Substitutions in a nanobody against a Lautropia universal stress protein

The surface this nanobody covers belongs to a universal stress family protein from Lautropia. It takes in a helical face where aromatic side chains lie among acids and amides, the end of a strand, and neighbouring loops.

Target sequence: MARILIPIDGSETALRAVQWVIEQIRAGVNHQVSLLNVQPEILSGHARAYFTKTDLDAFMAEQAQEQLAPAQKLLTEANIPYESSFERGHAPMVIADHAKKAGFDQIVMGTRGLNRVSGLLLGSVATGVLHLVDIPVTLIK

Starting nanobody: QVQLQESGGGLVQAGGSLRLSCAVSGITVSDAYMYWYRQAPGKQRELVAIITDSGRTRYADSAKGRFTISRDNTKNTVYLQMDNLKPEDTAVYYCNAVIENVEYWGQGTQVTVSS

In silico complex, binder last:
Amino acid sequence: MARILIPIDGSETALRAVQWVIEQIRAGVNHQVSLLNVQPEILSGHARAYFTKTDLDAFMAEQAQEQLAPAQKLLTEANIPYESSFERGHAPMVIADHAKKAGFDQIVMGTRGLNRVSGLLLGSVATGVLHLVDIPVTLIK
Amino acid sequence: QVQLQESGGGLVQAGGSLRLSCAVSGITVSDAYMYWYRQAPGKQRELVAIITDSGRTRYADSAKGRFTISRDNTKNTVYLQMDNLKPEDTAVYYCNAVIENVEYWGQGTQVTVSS
Repeated sequence: MARILIPIDGSETALRAVQWVIEQIRAGVNHQVSLLNVQPEILSGHARAYFTKTDLDAFMAEQAQEQLAPAQKLLTEANIPYESSFERGHAPMVIADHAKKAGFDQIVMGTRGLNRVSGLLLGSVATGVLHLVDIPVTLIK
Repeated sequence: QVQLQESGGGLVQAGGSLRLSCAVSGITVSDAYMYWYRQAPGKQRELVAIITDSGRTRYADSAKGRFTISRDNTKNTVYLQMDNLKPEDTAVYYCNAVIENVEYWGQGTQVTVSS
């Protein structure tokens, strides 16, 4: 049984990655599915000191769950068990470290997230993940 | 090549209103987490408002009920509507964008509230 990591960022390409994995499972491929959302850190010094301590953390967790929910719904409706989590940080590094630490066999992800800076077919998160990992990465357009 | 350009600052009497604009190029505002910060002389930079890529908003306690962050995706611009301004709102206001954990800053716009 292969352990599959699917990064989810709220984009349509991320949801197509989930659909592709569902199709593999329906075709008889034995996959264990884990979803990961990455939320940004606030990088400006002591910025968190000016919000109430529960508001910012709760806000980021709510944002993460909002981005995960459509993927979770697809898997639940397909009767496919899954794990899901979120972490804060630099998305390519978080995804790569998570995959390595937990011993995932494959990453399946969208070719483009929400980043449209360059107009390239491959976004900066996918590019960064490919640079950082030694396991198979399947890119879904 | 990402650029953030703030505008709309100026001098205003207490109780007045201003709308700050942050014109963004090189990225799409709806793909980023967008922030407004401010820094008064001699003080640390303070986070004022957040709008996420999905459009969810959050405000610092000092801004709640008086300030509204919004965006116009067709103009690729983020706004901070500031109502019922007080002298303690006097600061340089900065637009900040975070996309895939890369951070971009504007140069700031001065807001001065006279009593």

Residues are numbered sequentially along each chain, without an antibody numbering scheme. All the structures are computed, and every statement about binding rests on a predicted score for the interface, with nothing measured. Each variant is made from the incumbent, the best design so far, and compared with it.

1. What happens when we change the binder's tyrosine 33 to glycine, in CDR1? Predicted affinity falls. Tyr33 hydrogen-bonds to the target's Gln39 and rests against its Pro40 and Gln63, and the variant cannot be placed on the target with confidence. Glycine offers neither a ring nor a hydroxyl, which probably explains the loss.

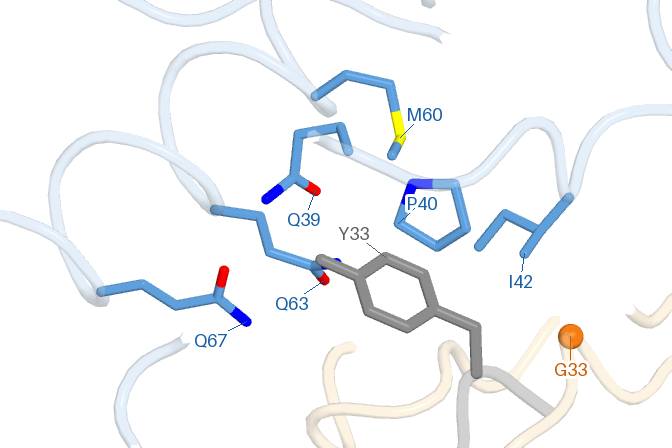
Tyrosine 33 to glycine near the target's Gln39, Pro40 and Gln63, with the old side chain gray, the new residue orange and target residues blue. Only one of the repeated predictions is pictured each time, with dashes for its possible hydrogen bonds; a bond that most other predictions lack is treated as absent in the text.

2. How does the binder fare with threonine 28 to valine in CDR1, plus arginine 56 to leucine and threonine 57 to serine in CDR2? The set is predicted to be very damaging, and no reliable pose emerges. Both threonines only graze the target, whereas Arg56 forms salt bridges with its Glu62 and Glu66, hydrogen-bonds to Gln63 and lies against Phe59. Uncharged leucine is the main suspect, though this variant does not isolate it.

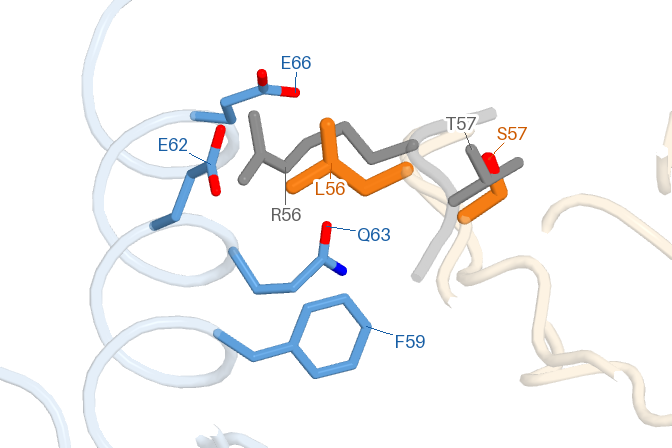
Arginine 56 to leucine and threonine 57 to serine, beside the target's Phe59, Glu62, Gln63 and Glu66.

3. What about aspartate 53 to proline in CDR2, with asparagine 101 to phenylalanine and glutamate 103 to tyrosine in CDR3? Together they are expected to enhance affinity. Asn101 touches only the target's His90, while Phe101 also reaches Val38, Gln39, Pro40, Ala91 and Val125, a largely nonpolar patch suited to a ring. Tyr103 keeps the contact with the target's Leu43 and adds a hydrogen bond to the backbone of Glu41. Pro53 gives up the aspartate's hydrogen bonds to Gln63 and Gln67, and in the framework the binder's Gln44 gains one to the target's His46. The credit cannot be divided here, and all three substitutions pass into the new incumbent.

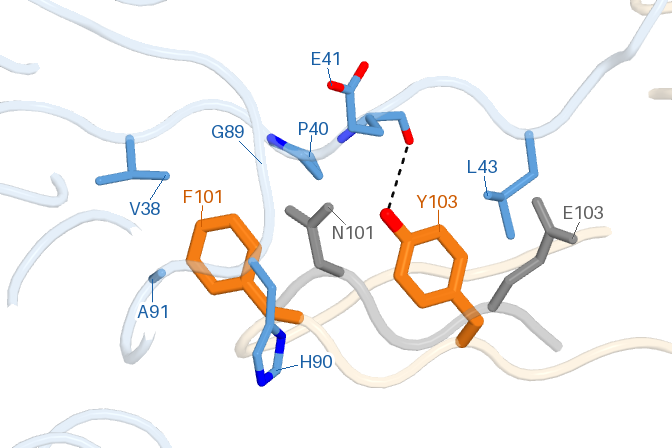
Asparagine 101 to phenylalanine and glutamate 103 to tyrosine, among the target's Val38, Pro40, Glu41, Leu43, His90 and Ala91.

4. Suppose we now change the binder's tyrosine 103 to leucine? This is expected to hurt badly, and the model finds no convincing pose. Leucine could in principle lie against the target's Leu43, but it cannot hydrogen-bond to the Glu41 backbone. Nonpolar bulk alone seems insufficient here.

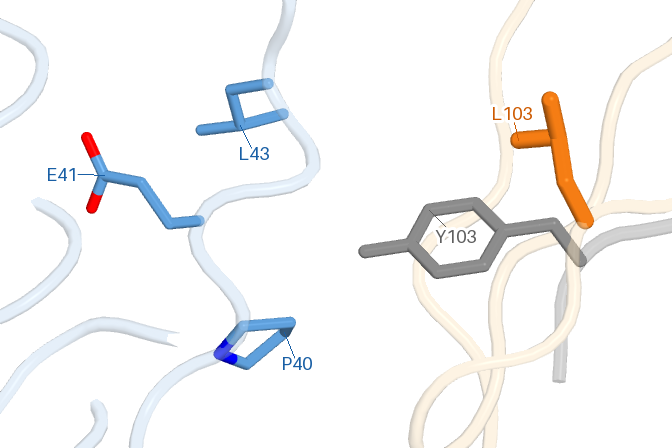
Tyrosine 103 to leucine, next to the target's Pro40, Glu41 and Leu43.

5. What follows from serine 54 to aspartate, arginine 56 to aspartate and arginine 58 to alanine, all in the binder's CDR2? Predicted affinity falls steeply, and the binding position becomes uncertain. In the incumbent, Ser54 hydrogen-bonds to the target's Gln63 and Glu66, Arg56 pairs with Glu62 and Glu66, and Arg58 pairs with Asp55 and Glu62 while lying on Phe51 and Phe59. Removing two positive charges and adding two negative ones probably sets the loop against this acidic face.

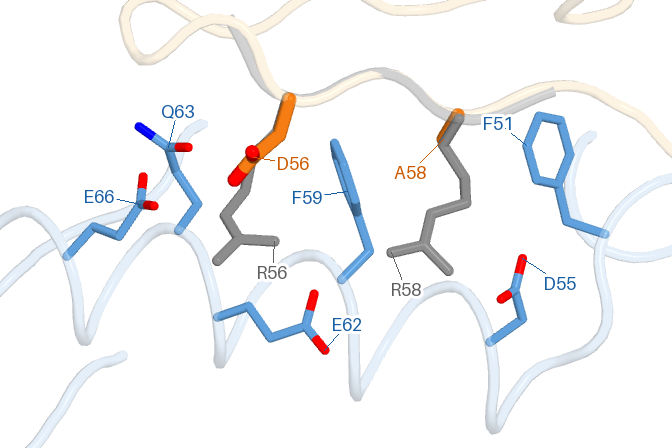
Arginine 56 to aspartate and arginine 58 to alanine, overlaid on the incumbent's pose near the target's Asp55, Phe59, Glu62 and Glu66.

6. And arginine 56 to aspartate by itself? The variant is far inferior by the score, again without a trustworthy pose. This one change to the binder is enough for a large loss. A short acid likely repels the target's Glu62 and Glu66, and it lacks the long stem that arginine lays against Phe59.

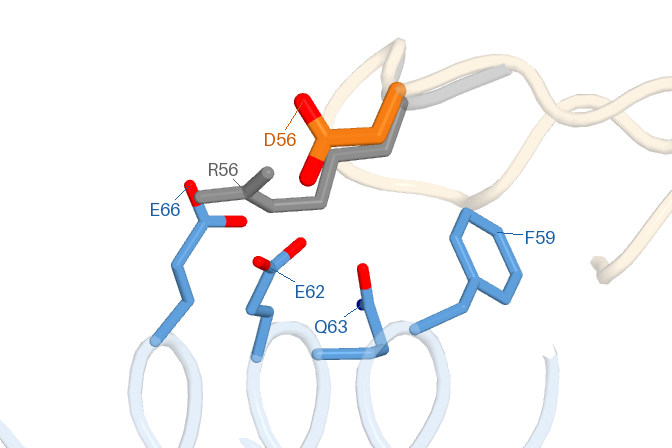
Arginine 56 to aspartate, overlaid on the incumbent's pose with the target's Phe59, Glu62, Gln63 and Glu66.

7. Where do tyrosine 33 to glutamine, tyrosine 59 to tryptophan in CDR2, and valine 98 to isoleucine in CDR3 take the binder? They are expected to reduce affinity. Tyr33 in this incumbent hydrogen-bonds to the target's Gln39 and Gln67 and contacts Pro40 and Gln63; Gln33 trades all of that for contact with Phe59. The binder's Thr52 also loses its hydrogen bond to Gln63. Trp59 brushes the target's Phe51 and Ile98 meets Pro40, much as their predecessors do, so position 33 is the likeliest cause.

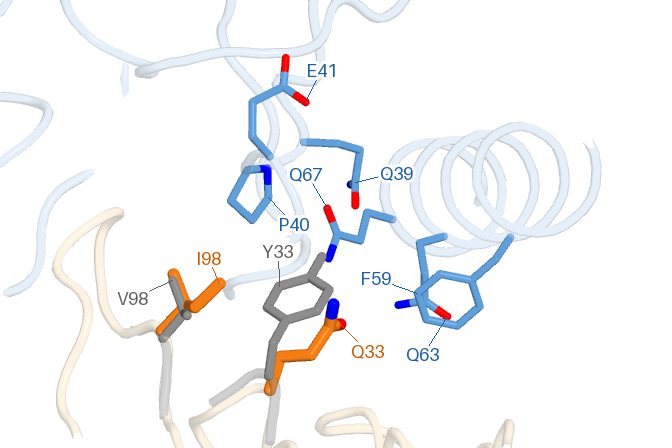
Tyrosine 33 to glutamine and valine 98 to isoleucine, with the target's Gln39, Pro40, Phe59, Gln63 and Gln67.

8. What do we get from tyrosine 33 to phenylalanine, serine 54 to isoleucine and arginine 56 to glycine? The combination is predicted to be severely damaging, and its placement is unresolved. The binder gives up the hydroxyl that bonds to the target's Gln39 and Gln67, the hydroxyl that bonds to Gln63 and Glu66, and the charge that pairs with Glu62 and Glu66. With so much removed, we cannot tell whether phenylalanine alone would serve at position 33.

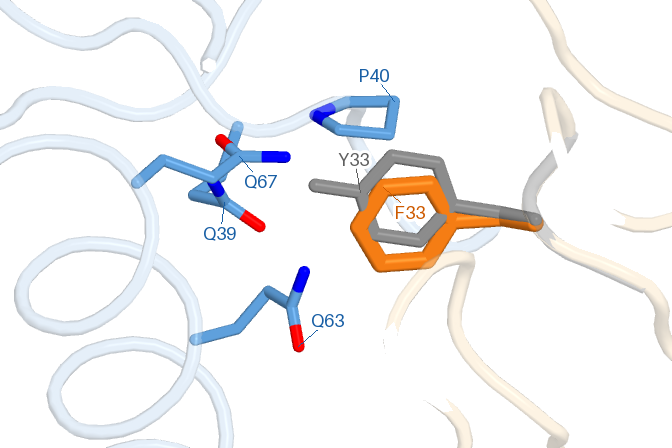
Tyrosine 33 to phenylalanine, overlaid on the incumbent's pose beside the target's Gln39, Pro40, Gln63 and Gln67.

9. How does the binder respond to isoleucine 50 to threonine, in CDR2? Predicted affinity drops sharply, with no dependable pose. Ile50 sits against the target's Phe59, and the smaller, polar threonine is presumably a poorer partner for that ring. One contact hardly explains so large an effect, so Ile50 may also support the binder's own structure.

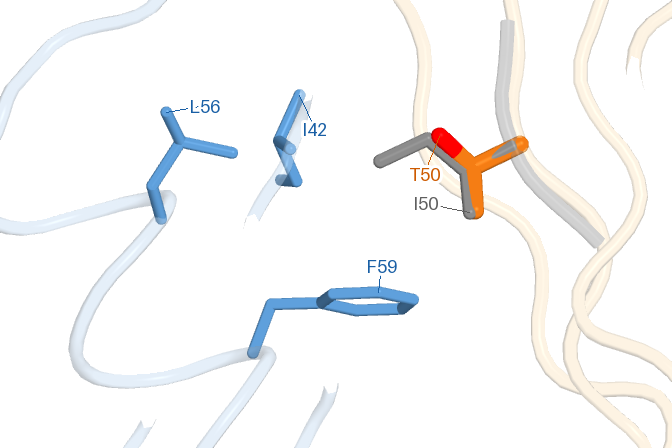
Isoleucine 50 to threonine, overlaid on the incumbent's pose near the target's Ile42, Leu56 and Phe59.

10. What does serine 54 to glutamine do on its own? It is expected to help. The binder's Ser54 hydrogen-bonds to the target's Gln63 and Glu66. Gln54 bonds to Gln63 and Gln67 and also lies along Glu66 and Gln67, so the longer side chain seems to add packing while still satisfying polar partners. This variant becomes the incumbent.

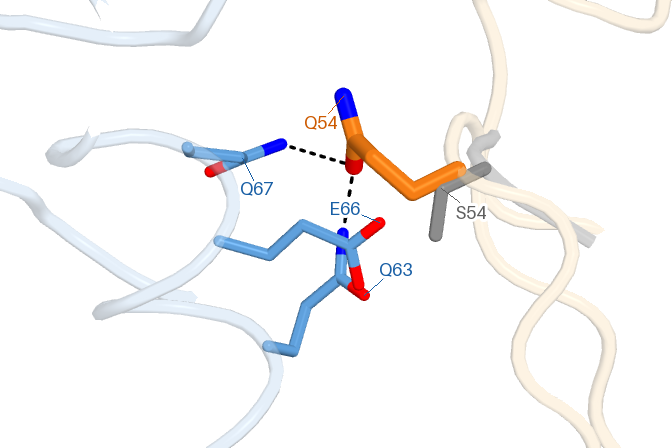
Serine 54 to glutamine, facing the target's Gln63, Glu66 and Gln67.

11. What if the binder takes aspartate 31 to tryptophan in CDR1, arginine 56 to lysine, and glutamate 100 to glutamine in CDR3? These are expected to reduce affinity greatly. Trp31 contacts the target's Leu114 and Asn115 but forfeits the aspartate's salt bridge to Arg116. Lys56 keeps the bridge to Glu66 and loses the one to Glu62. Glu100 hydrogen-bonds to the backbone of the target's Gly113, Leu114 and Ser124, whereas Gln100 only skims that region. A carboxylate is well suited to backbone NH groups, but any of the three changes could contribute.

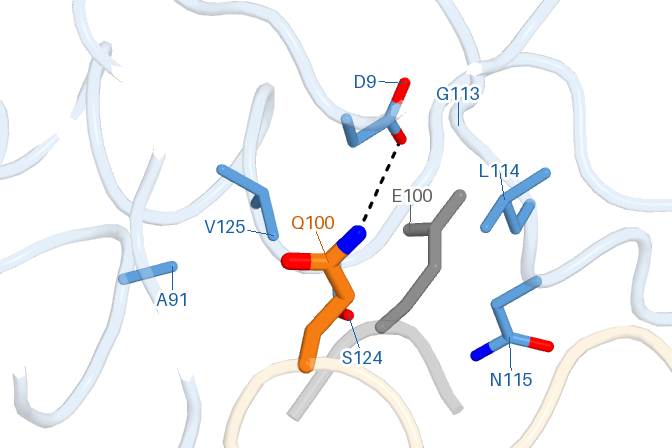
Glutamate 100 to glutamine, by the target's Gly113, Leu114, Asn115, Ser124 and Val125.

12. How do threonine 28 to valine, tyrosine 33 to asparagine and tyrosine 59 to leucine compare with the incumbent? They are inferior by the score. The binder's positions 28 and 59 have little contact before or after. Asn33 scarcely reaches the target's Gln63 and loses the tyrosine's hold on Gln39, Pro40 and Gln67, while the binder's Thr52 and Gln54 each lose a hydrogen bond. As with glycine and glutamine, a smaller residue probably cannot span this site.

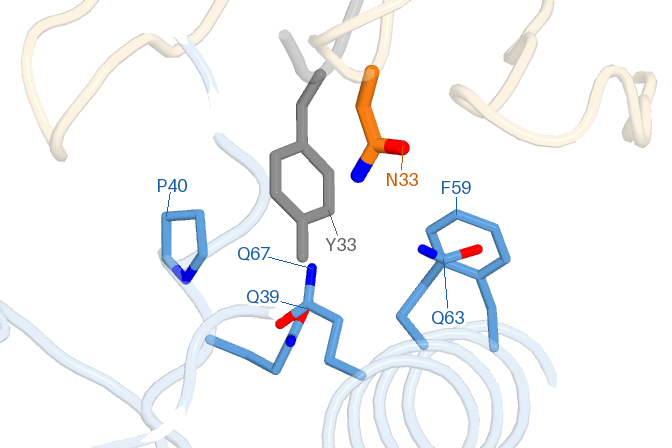
Tyrosine 33 to asparagine, with the target's Gln39, Pro40, Phe59, Gln63 and Gln67.

13. What is the effect of tyrosine 103 to phenylalanine? It is predicted to be highly damaging. The binder's ring still meets the target's Leu43, but the hydrogen bond to the Glu41 backbone disappears, and farther away the binder's Pro53 and Gln54 lose contacts with Leu114 and Gln67. Only a hydroxyl has been removed, which suggests that it helps seat the whole binder. The leucine variant fits that reading.

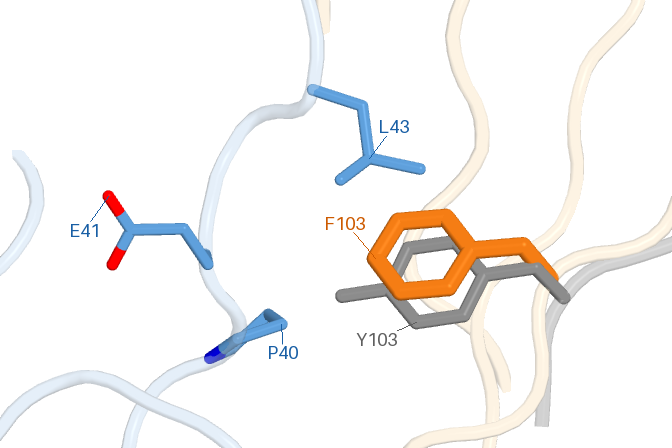
Tyrosine 103 to phenylalanine, next to the target's Pro40, Glu41 and Leu43.

14. And if we change the binder's glutamine 54 to asparagine? Predicted affinity falls. Asn54 hydrogen-bonds only to the target's Glu66, giving up the bonds to Gln63 and Gln67 along with the packing, and several binder contacts with the target's Leu114 also go. The amide is the same but one methylene shorter, so reach appears to matter, as the comparison with serine also suggests.

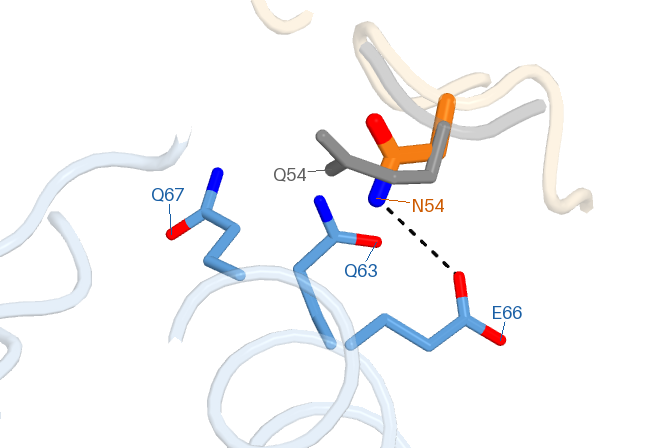
Glutamine 54 to asparagine, facing the target's Gln63, Glu66 and Gln67.

15. How does arginine 56 to aspartate behave with Gln54 in place? It is again expected to hurt severely, and no credible pose is found. The binder loses its arginine's salt bridges to the target's Glu62 and Glu66 and its packing against Phe59 and Gln63. The neighbouring glutamine apparently cannot offset an acid placed among acids.

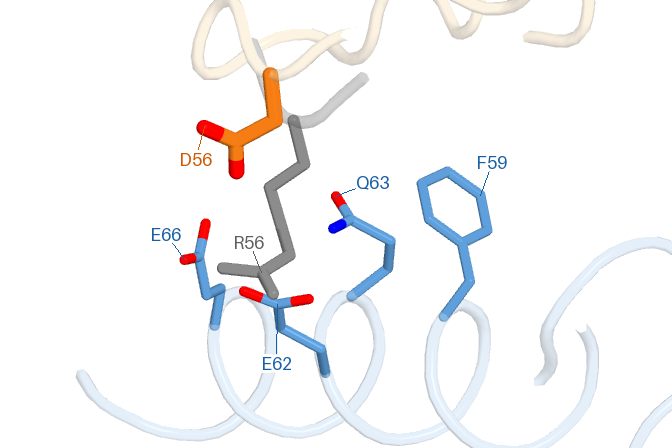
Arginine 56 to aspartate, beside the target's Phe59, Glu62, Gln63 and Glu66.

The best design is variant 10, which carries aspartate 53 to proline, serine 54 to glutamine, asparagine 101 to phenylalanine and glutamate 103 to tyrosine. Its predicted affinity is far above that of the start, although the modelled interface is only moderately confident.

Final nanobody: QVQLQESGGGLVQAGGSLRLSCAVSGITVSDAYMYWYRQAPGKQRELVAIITPQGRTRYADSAKGRFTISRDNTKNTVYLQMDNLKPEDTAVYYCNAVIEFVYYWGQGTQVTVSS

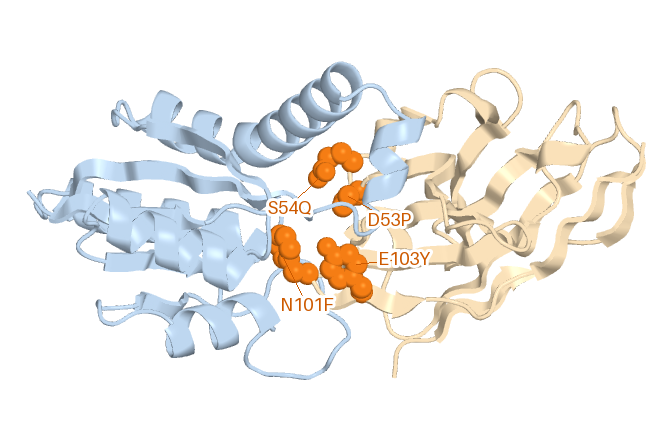
The whole final complex, with the target pale blue, the binder pale orange and the side chains that differ from the start as orange spheres.

So what does this target want? Against its acidic helical face, the predictions favor the binder's Arg56, with nonpolar Ile50 on the target's Phe59 and a long, neutral amide at position 54 to reach Gln63 and Gln67. They favor tyrosine at binder positions 33 and 103, each combining packing with hydrogen bonding, the first around the target's Gln39 and Pro40 and the second at Glu41 and Leu43.

The evidence is less direct for the binder's Phe101 in the nonpolar patch, Glu100 against the loop backbone, Arg58 by Asp55 and Asp31 by Arg116, since these are only ever changed alongside other residues. The predictions argue against an acid at binder position 56, threonine at 50, a smaller residue at 33, a shorter amide at 54 and loss of the hydroxyl at 103.